# Fitting an antibody to ribosome recycling factor

The target is ribosome recycling factor from Vibrio, possibly just one domain of it. The site is mostly helical, with a few loop residues, and mixes charged side chains with hydrophobic ones.

Target sequence: MVTKVSDSMLTIALPSLIHRIGREHATALQAFAAEHRCTLKRVRRSRNWQCQGEPEDMLLLLRTIQASEMALSVSFVVAKLESGIQPYRQDTLSERLAHFVRENPAMTLAELMEKTGCTVAQARAAREAQEAW

The binder is an antibody Fv, which starts as: VH: DVQLQESGPSLVKPSQTLSLTCSVTGDFILFFRKSWIRKFPGNRLEYMGYVRYRGKTYYNPSLKSRISITRDTSKNQYYLDLNSVTTEDTATYYCANLDYEYWGQGTLVTVSA VL: DIVLTQSPATLSVTPGNSVSLSCRASQSIIYSLHWYQQKSHESPRLLIKFASIRVSGIPSRFSGSGSGTDFTLSINSVETEDFGMYFCQQRNEHLYTFGGGTKLEIK

Folding the sequences together gives this model.
């Protein structure tokens, strides 16, 4: 299976991170990042920070942050990570939809949307692609 | 709900390859990092490694020459192969996903002549 | 490797009393310390994540504290169902490691 999006390292810019979320939250996010094999670090001689990691790890990091009690306090980081992983999320979506349609032919469009976060148009396209052969 | 179930032999001879299967049932949510963890006699736990959805692996350096973790997404299964086992590999083996905290029941594998 | 040292190895307690379990890391792991419970013939069960965040469904008598290298799991008013093994685990770097465990047993 070949992906359209590189599995290589992503770098997500986090300008003026400490000013936006505070040092305590930045320290907690560094621990979250390390757990997911990502690196949150300050850009040398700058107020700017960056988060580096592979797309699949970034997705897991984002989910960890969103499930935490500090999610609203670090919404700046959530927005940046979400935007940065969107190409990977879109690229893997068709693979995940194809898997669900193939393994669960009776699954409704609503269920596909719930399981994958896709639009109804994407769910319909995935089902039609399987039926067309 | 997601369920993980280990299967494979309970007895393996020294120098052979220990091969286990983890079968995943339920919803599609165990798809990022598919782990193997073992518990030795005496209650020591060891993280062995993982395979990701697209096949990339990470292995505990202490096992890296002997371990292989692979997956078959069409069967919703993933596998552990541990080569050249010794009696020191006797343990209860768990398949797990630590991102969602799903664990199999564990399977005891004894390595003995 | 990051070594986690748990103490005591065994802790005997009468139900209703409170206990504290210690986990010390060989280097700073910030908050990346997780606590598991494992009863006989069961799989490990996550109690506390990131040092102090109780997992949904875990009784409030369980709490975690600490950061850096020194961490504590507290159980207020131990119940008979709490007896078993307790492990700390770190995820601060690529190789996850576990502590050697504390056995909580009835006095």
């Amino acid at each position: 299976m070949v992906t359209k999006v590189s599995d290589s390292m992503l770098t997500i810019a986090l300008p003026s991170l400490i000013h936006r979320i505070g040092r305590e939250h930045a320290t907690a996010l560094q621990a979250f990042a390390a757990e997911h094999r990502c690196t949150l670090k300050r850009v040398r001689r700058s107020r700017n920070w960056q988060c580096q990691g592979e797309p699949e790890d970034m997705l897991l990091l984002l989910r960890t942050i969103q499930a935490s009690e500090m999610a609203l306090s670090v919404s700046f980081v959530v927005a940046k990570l979400e935007s940065g992983i969107q190409p990977y999320r879109q690229d893997t979506l068709s693979e995940r939809l194809a898997h669900f349609v193939r393994e669960n032919p009776a699954m409704t469009l609503a269920e596909l949307m719930e399981k994958t976060g896709c639009t109804v148009a994407q769910a319909r396209a995935a089902r039609e692609a399987q039926e067309a052969w | 709900d997601v369920q993980l179930q280990e299967s494979g032999p309970s007895l393996v001879k020294p120098s052979q390859t220990l091969s286990l299967t983890c079968s995943v049932t339920g919803d599609f949510i165990l798809f990022f990092r598919k782990s193997w963890i073992r518990k030795f006699p005496g209650n020591r736990l060891e993280y062995m490694g993982y395979v990701r959805y697209r096949g990339k692996t990470y292995y505990n350096p202490s096992l890296k020459s002997r371990i292989s973790i692979t997956r078959d997404t069409s069967k919703n299964q993933y596998y552990l192969d541990l080569n050249s086992v010794t009696t020191e590999d006797t343990a209860t083996y768990y398949c797990a996903n630590l991102d969602y905290e799903y664990w199999g029941q564990g399977t005891l594998v004894t390595v003995s002549a | 490797d990051i070594v986690l040292t748990q103490s005591p190895a065994t802790l005997s307690v009468t139900p209703g009393n409170s206990v504290s379990l210690s986990c010390r890391a060989s280097q700073s792991i910030i908050y990346s310390l997780h606590w598991y419970q494992q009863k006989s013939h069961e799989s490990p069960r996550l109690l506390i994540k990131f040092a102090s965040i109780r997992v949904s469904g875990i009784p409030s008598r369980f709490s975690g504290s600490g950061s850096g290298t020194d961490f504590t799991l507290s159980i207020n008013s131990v119940e008979t169902e709490d007896f078993g093994m307790y492990f700390c685990q770190q995820r601060n770097e690529h190789l996850y490691t576990f502590g050697g465990g504390t056995k909580l047993e009835i006095k």

Heavy- and light-chain residues carry the prefixes H: and L:, and residues without a prefix belong to the target. Numbering is sequential along each chain and follows no antibody scheme. Each trial makes one or more swaps in the baseline, the best design so far. Every structure and outcome here reflects a computer model's view of the interface, and none is a lab measurement.

## Trial 1

Q: Should I expect H:F28R/H:Y53R to boost binding?

A: No, expect a decline. In the baseline, H:F28 in CDR-H1 rests against H99 and F100, while H:Y53 in CDR-H2 makes a backbone hydrogen bond with E56. The variant cannot be placed reliably, so its contacts are unknown. Arginine may be a poor substitute for a ring beside that aromatic patch, but either swap could be responsible.

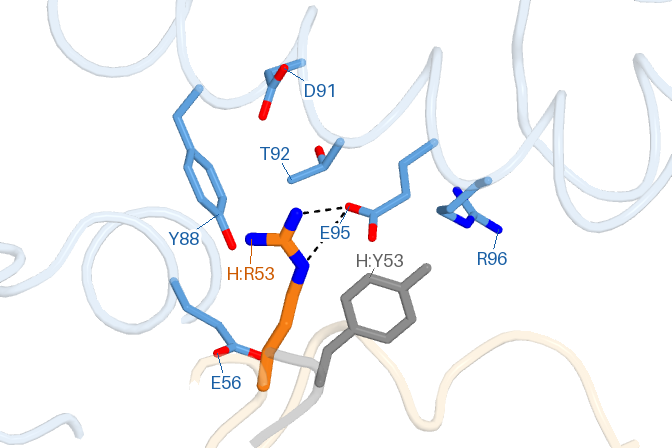
H:Y53R near target E56, Y88 and E95, with the old side chain gray, the new one orange and target residues blue. In every panel, a dashed line is a polar contact in that particular model; the description keeps to bonds found in a majority of the models.

## Trial 2

Q: Is the interaction with the target likely to be reinforced by H:R54K/L:R91Y?

A: No, it is likely undermined. H:R54 in CDR-H2 forms salt bridges with D91 and E95 and hydrogen-bonds to T3, while L:R91 in CDR-L3 pairs with E35. Lysine keeps the charge with fewer hydrogen-bond donors, and tyrosine drops it. Poorer pairing with these acids is plausible, though no dependable pose confirms it.

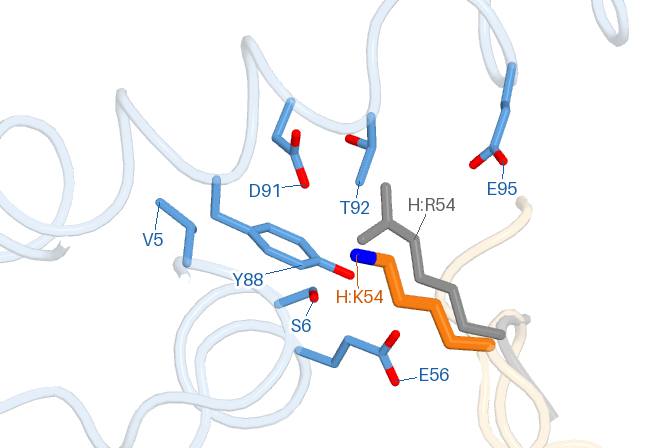
H:R54K among target E56, D91 and E95.

## Trial 3

Q: Where does the H:F28S/H:R54T variant land relative to the baseline?

A: Below it, in the prediction. Serine is too small to cover H99 and F100 as H:F28 does, and threonine cannot form the salt bridges of H:R54. The binding geometry is uncertain, and the two effects cannot be separated.

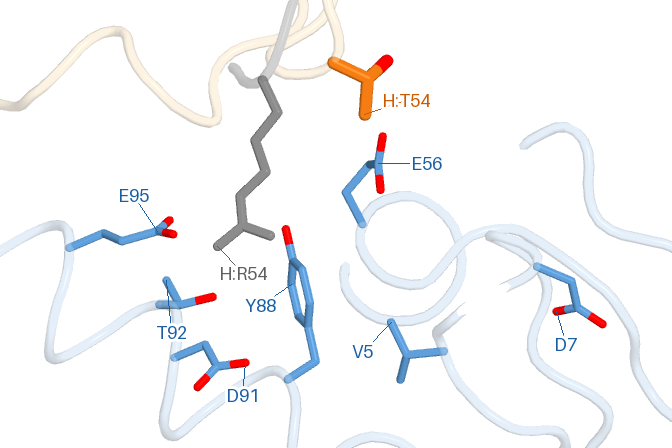
H:R54T with target D7, D91 and E95.

## Trial 4

Q: Should I expect L:H34E to boost binding?

A: No, expect a steep decline. L:H34 in CDR-L1 hydrogen-bonds to E35. The model finds no trustworthy arrangement for the variant, but glutamate probably replaces that bond with repulsion between two acids.

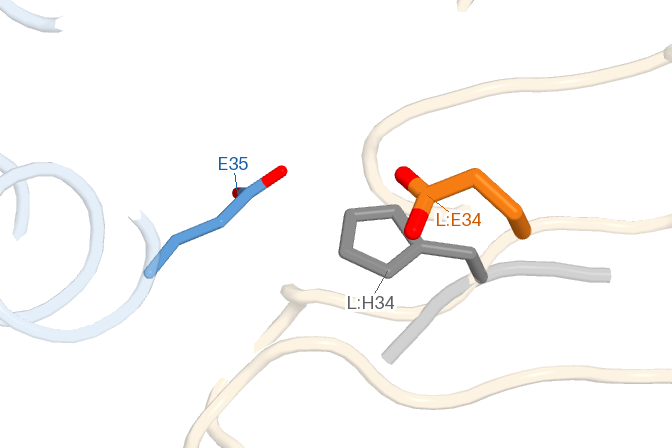
L:H34E beside target E35.

## Trial 5

Q: Is the interaction likely to be reinforced by H:R54Y?

A: No, it is likely badly undermined. Tyrosine gives up the charge that pairs with D91 and E95 and puts a rigid ring in place of a flexible chain. The ring may fit poorly here, although the variant's placement is too uncertain to show a clash.

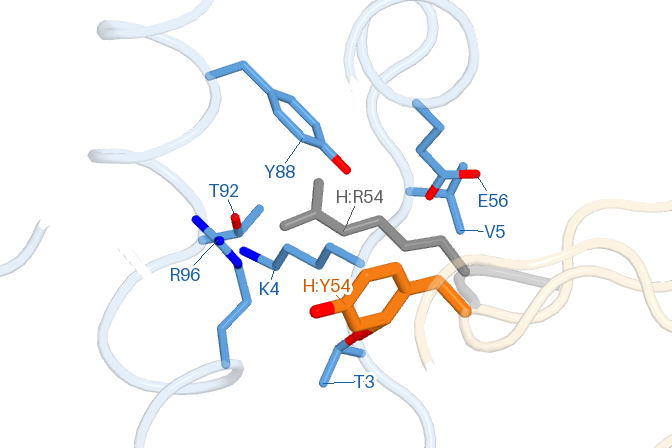
H:R54Y with target T3, V5, E56 and Y88.

## Trial 6

Q: Where does H:Y100S/L:R91Y land relative to the baseline?

A: It is predicted to land below. H:Y100 in CDR-H3 lies against R63 and hydrogen-bonds to it, and serine lacks that reach. Tyrosine at L:91 again removes a positive charge beside E35. No clear pose emerges. Both variants carrying L:R91Y fall behind, but neither tests it alone.

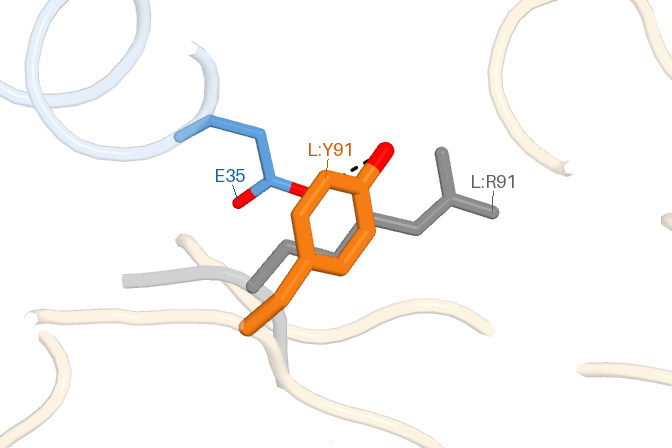
L:R91Y beside target E35.

## Trial 7

Q: Should I expect H:R54S/L:F50I to boost binding?

A: No, expect about the same. H:S54 loses the arginine's salt bridges and makes a backbone hydrogen bond with E56. In CDR-L2, L:I50 keeps the phenylalanine's contacts with F32 and E35 but loses T64.

Elsewhere, H:L30 now meets R96, and H:F31 meets L59 and Y88, which may offset the losses. The charge at H:54 is thus dispensable in this combination, suggesting that lost charge alone does not explain the result for H:R54Y. The baseline stays.

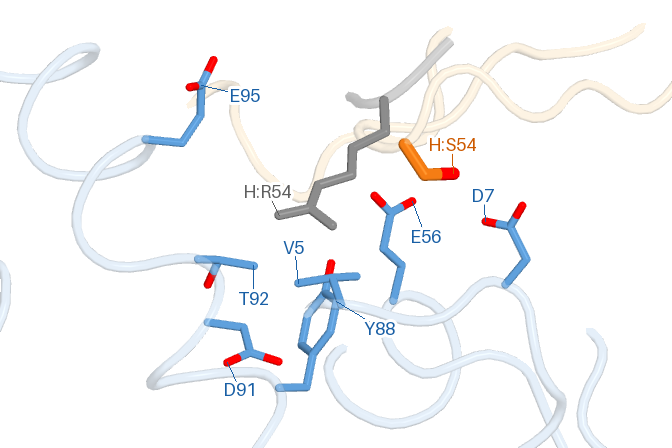
H:R54S with target E56, D91 and E95.

## Trial 8

Q: Is the interaction likely to be reinforced by H:Y50V?

A: No, it is likely weakened. H:Y50 in CDR-H2 both leans on R37 and hydrogen-bonds to it. Valine is shorter and has no hydroxyl, so it presumably does neither, though the variant's pose is unresolved.

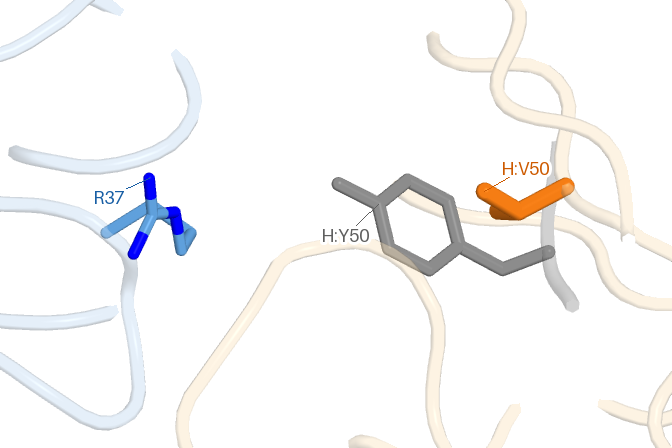
H:Y50V beside target R37.

## Trial 9

Q: Where does H:R33W land relative to the baseline?

A: On par, as modelled. H:R33 in CDR-H1 hydrogen-bonds to H36 and touches L60, but sits near the like-charged R37. Tryptophan trades all of this for contact with R37.

Nearby, H:R52 loses its close fit against E56 and now lies near R37, while L:Y96 gains a hydrogen bond to R37 and L:H94 loses one. The changes seem to cancel, and the swap is not kept.

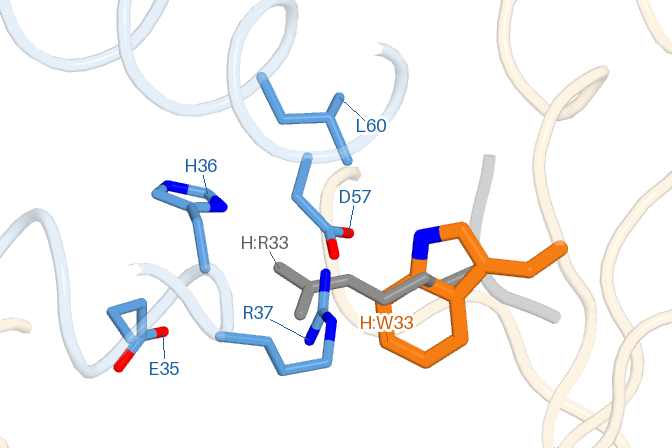
H:R33W among target H36, R37 and L60.

## Trial 10

Q: Should I expect H:D27G/H:R52Y to boost binding?

A: No, expect a large drop. H:D27 in CDR-H1 only grazes K115, whereas H:R52 in CDR-H2 forms salt bridges with E54, E56 and D57. Losing the charge that serves this acidic cluster is the likelier cause. Glycine could also loosen its loop, however, and there is no reliable pose to inspect.

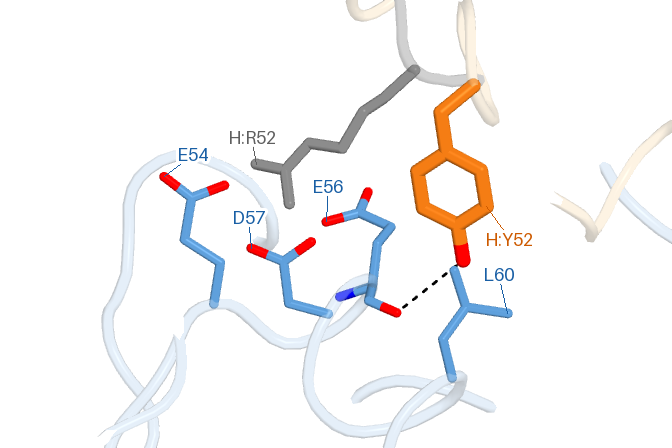
H:R52Y with target E54, E56 and D57.

## Trial 11

Q: Is the interaction likely to be reinforced by H:L30E?

A: Yes, it is likely reinforced, and the variant becomes the baseline. Neither leucine nor glutamate at this CDR-H1 position holds a lasting contact with the target, so direct contacts do not explain the gain.

Among its neighbors, H:D27 gains a salt bridge with R96, H:R33 gains one with D57, and H:F31 settles against E95. Meanwhile H:F32 leaves L60, H:R33 loses its bond to H36, and H:R54 loses D91. The swap may act by changing how the loop sits.

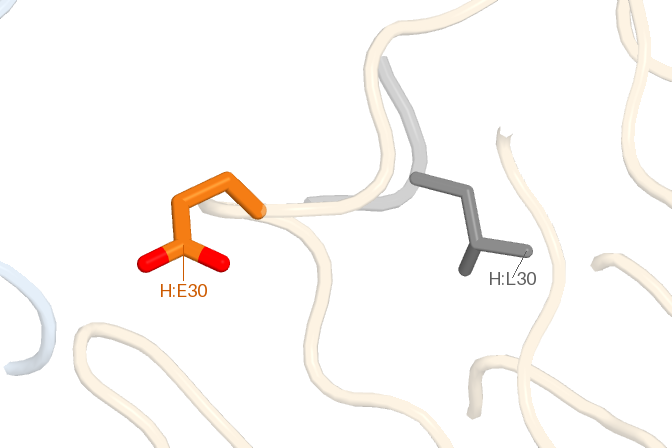
H:L30E with the old binder laid onto the new pose and no target residue close enough to draw.

## Trial 12

Q: Where does L:Y31I land relative to the baseline?

A: It is predicted to be on par. The CDR-L1 tyrosine merely brushes A31, and isoleucine just skims A31 and F32. Such marginal contact probably leaves little to gain or lose. The baseline still carries only H:L30E.

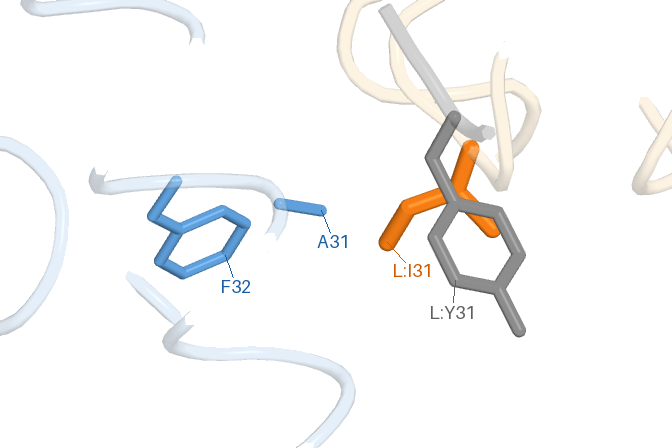
L:Y31I near target A31 and F32.

## Trial 13

Q: Should I expect H:F31Y/L:H94G to boost binding?

A: Yes, a boost is likely, and both swaps join the baseline. In CDR-H1, H:F31 lies against T92, E95 and R96. Tyrosine nestles among E56, L59, Y88 and R96 and hydrogen-bonds to T92 and R96, so a ring with a polar tip seems to suit this mixed surface.

In CDR-L3, L:G94 gives up the histidine's side-chain contact with R37, keeps a backbone hydrogen bond to it, and adds a backbone-to-backbone bond with A34.

The pose also shifts. H:E30 takes over the R96 salt bridge from H:D27, and H:F28 gains contact with F100. H:Y100 leaves L60, and L:R91 loses its salt bridge with E35. Neither swap can take sole credit.

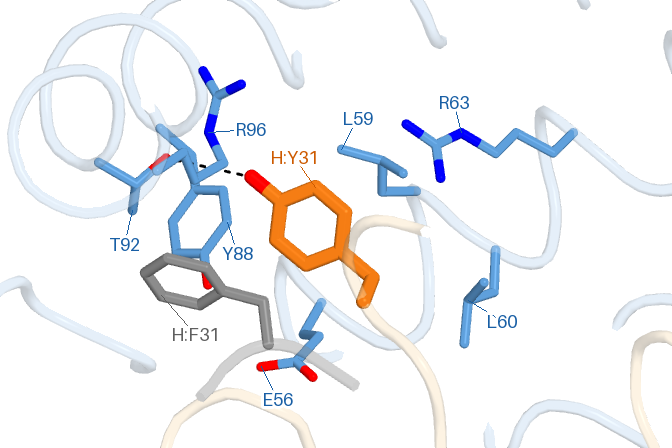
H:F31Y among target L59, Y88, T92 and R96.

## Trial 14

Q: Is the interaction likely to be reinforced by L:Y31I/L:N92Y?

A: Yes, it is likely reinforced, and both swaps are kept. L:Y31 has no stable contact in this baseline, whereas isoleucine reaches A28. In CDR-L3, L:N92 only grazes A34, while tyrosine rests against it. Both plausibly cover small hydrophobic patches on the helix.

L:I30 also gains contact with A31, and L:Y96 bonds to the E35 backbone. Backbone hydrogen bonds from H:S74 to R102 and from L:E93 to A34 disappear. L:Y31I alone made little difference earlier, but in another baseline, so the gain belongs to the pair.

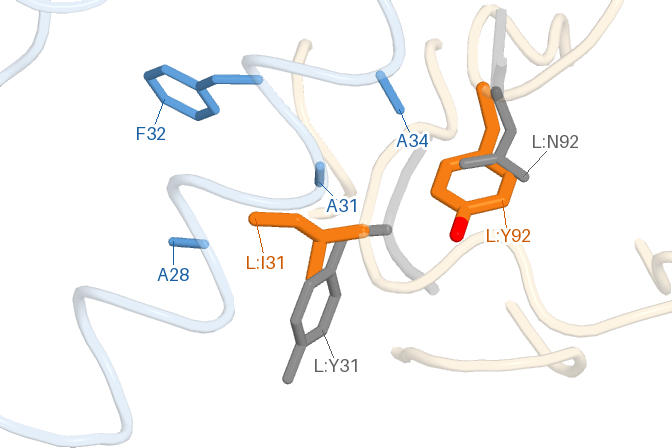
L:N92Y and L:Y31I with target A28, A31, F32 and A34.

## The resulting design

The best design combines H:L30E/H:F31Y/L:Y31I/L:N92Y/L:H94G. It is predicted to bind far better than the start, and its interface is modelled with confidence.

Final sequence: VH: DVQLQESGPSLVKPSQTLSLTCSVTGDFIEYFRKSWIRKFPGNRLEYMGYVRYRGKTYYNPSLKSRISITRDTSKNQYYLDLNSVTTEDTATYYCANLDYEYWGQGTLVTVSA VL: DIVLTQSPATLSVTPGNSVSLSCRASQSIIISLHWYQQKSHESPRLLIKFASIRVSGIPSRFSGSGSGTDFTLSINSVETEDFGMYFCQQRYEGLYTFGGGTKLEIK

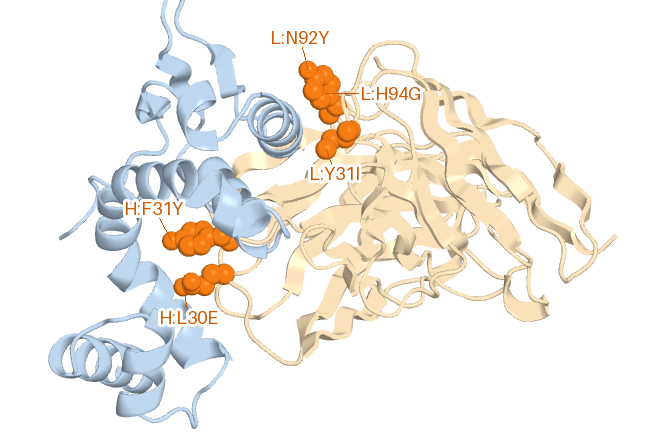
The whole final complex, with the target pale blue, the binder pale orange and side chains that differ from the start as orange spheres.

## What this target wants

The predictions favor positive charge facing E54, E56 and D57, supplied by H:R52 and H:K56, and hydrogen-bond donors around E35, supplied by L:S32 and L:H34. R37 appears to suit a long aromatic side chain with a hydroxyl, as at H:Y50.

The favored design also places a ring at H:28 against H99 and F100, tyrosine at H:31 between L59, Y88, T92 and R96, and an acid at H:30 that ends up paired with R96. Hydrophobic surface at L:30, L:31 and L:92 covers the target's alanines, with glycine nearby at L:94. Several of these features are tested only in combination.

The clearest things to avoid, by these predictions, are an acid at L:34, tyrosine at H:54 and a short nonpolar side chain at H:50. Replacing H:F28, H:R52, H:Y100 or L:R91 also looks risky, though that evidence comes only from paired swaps.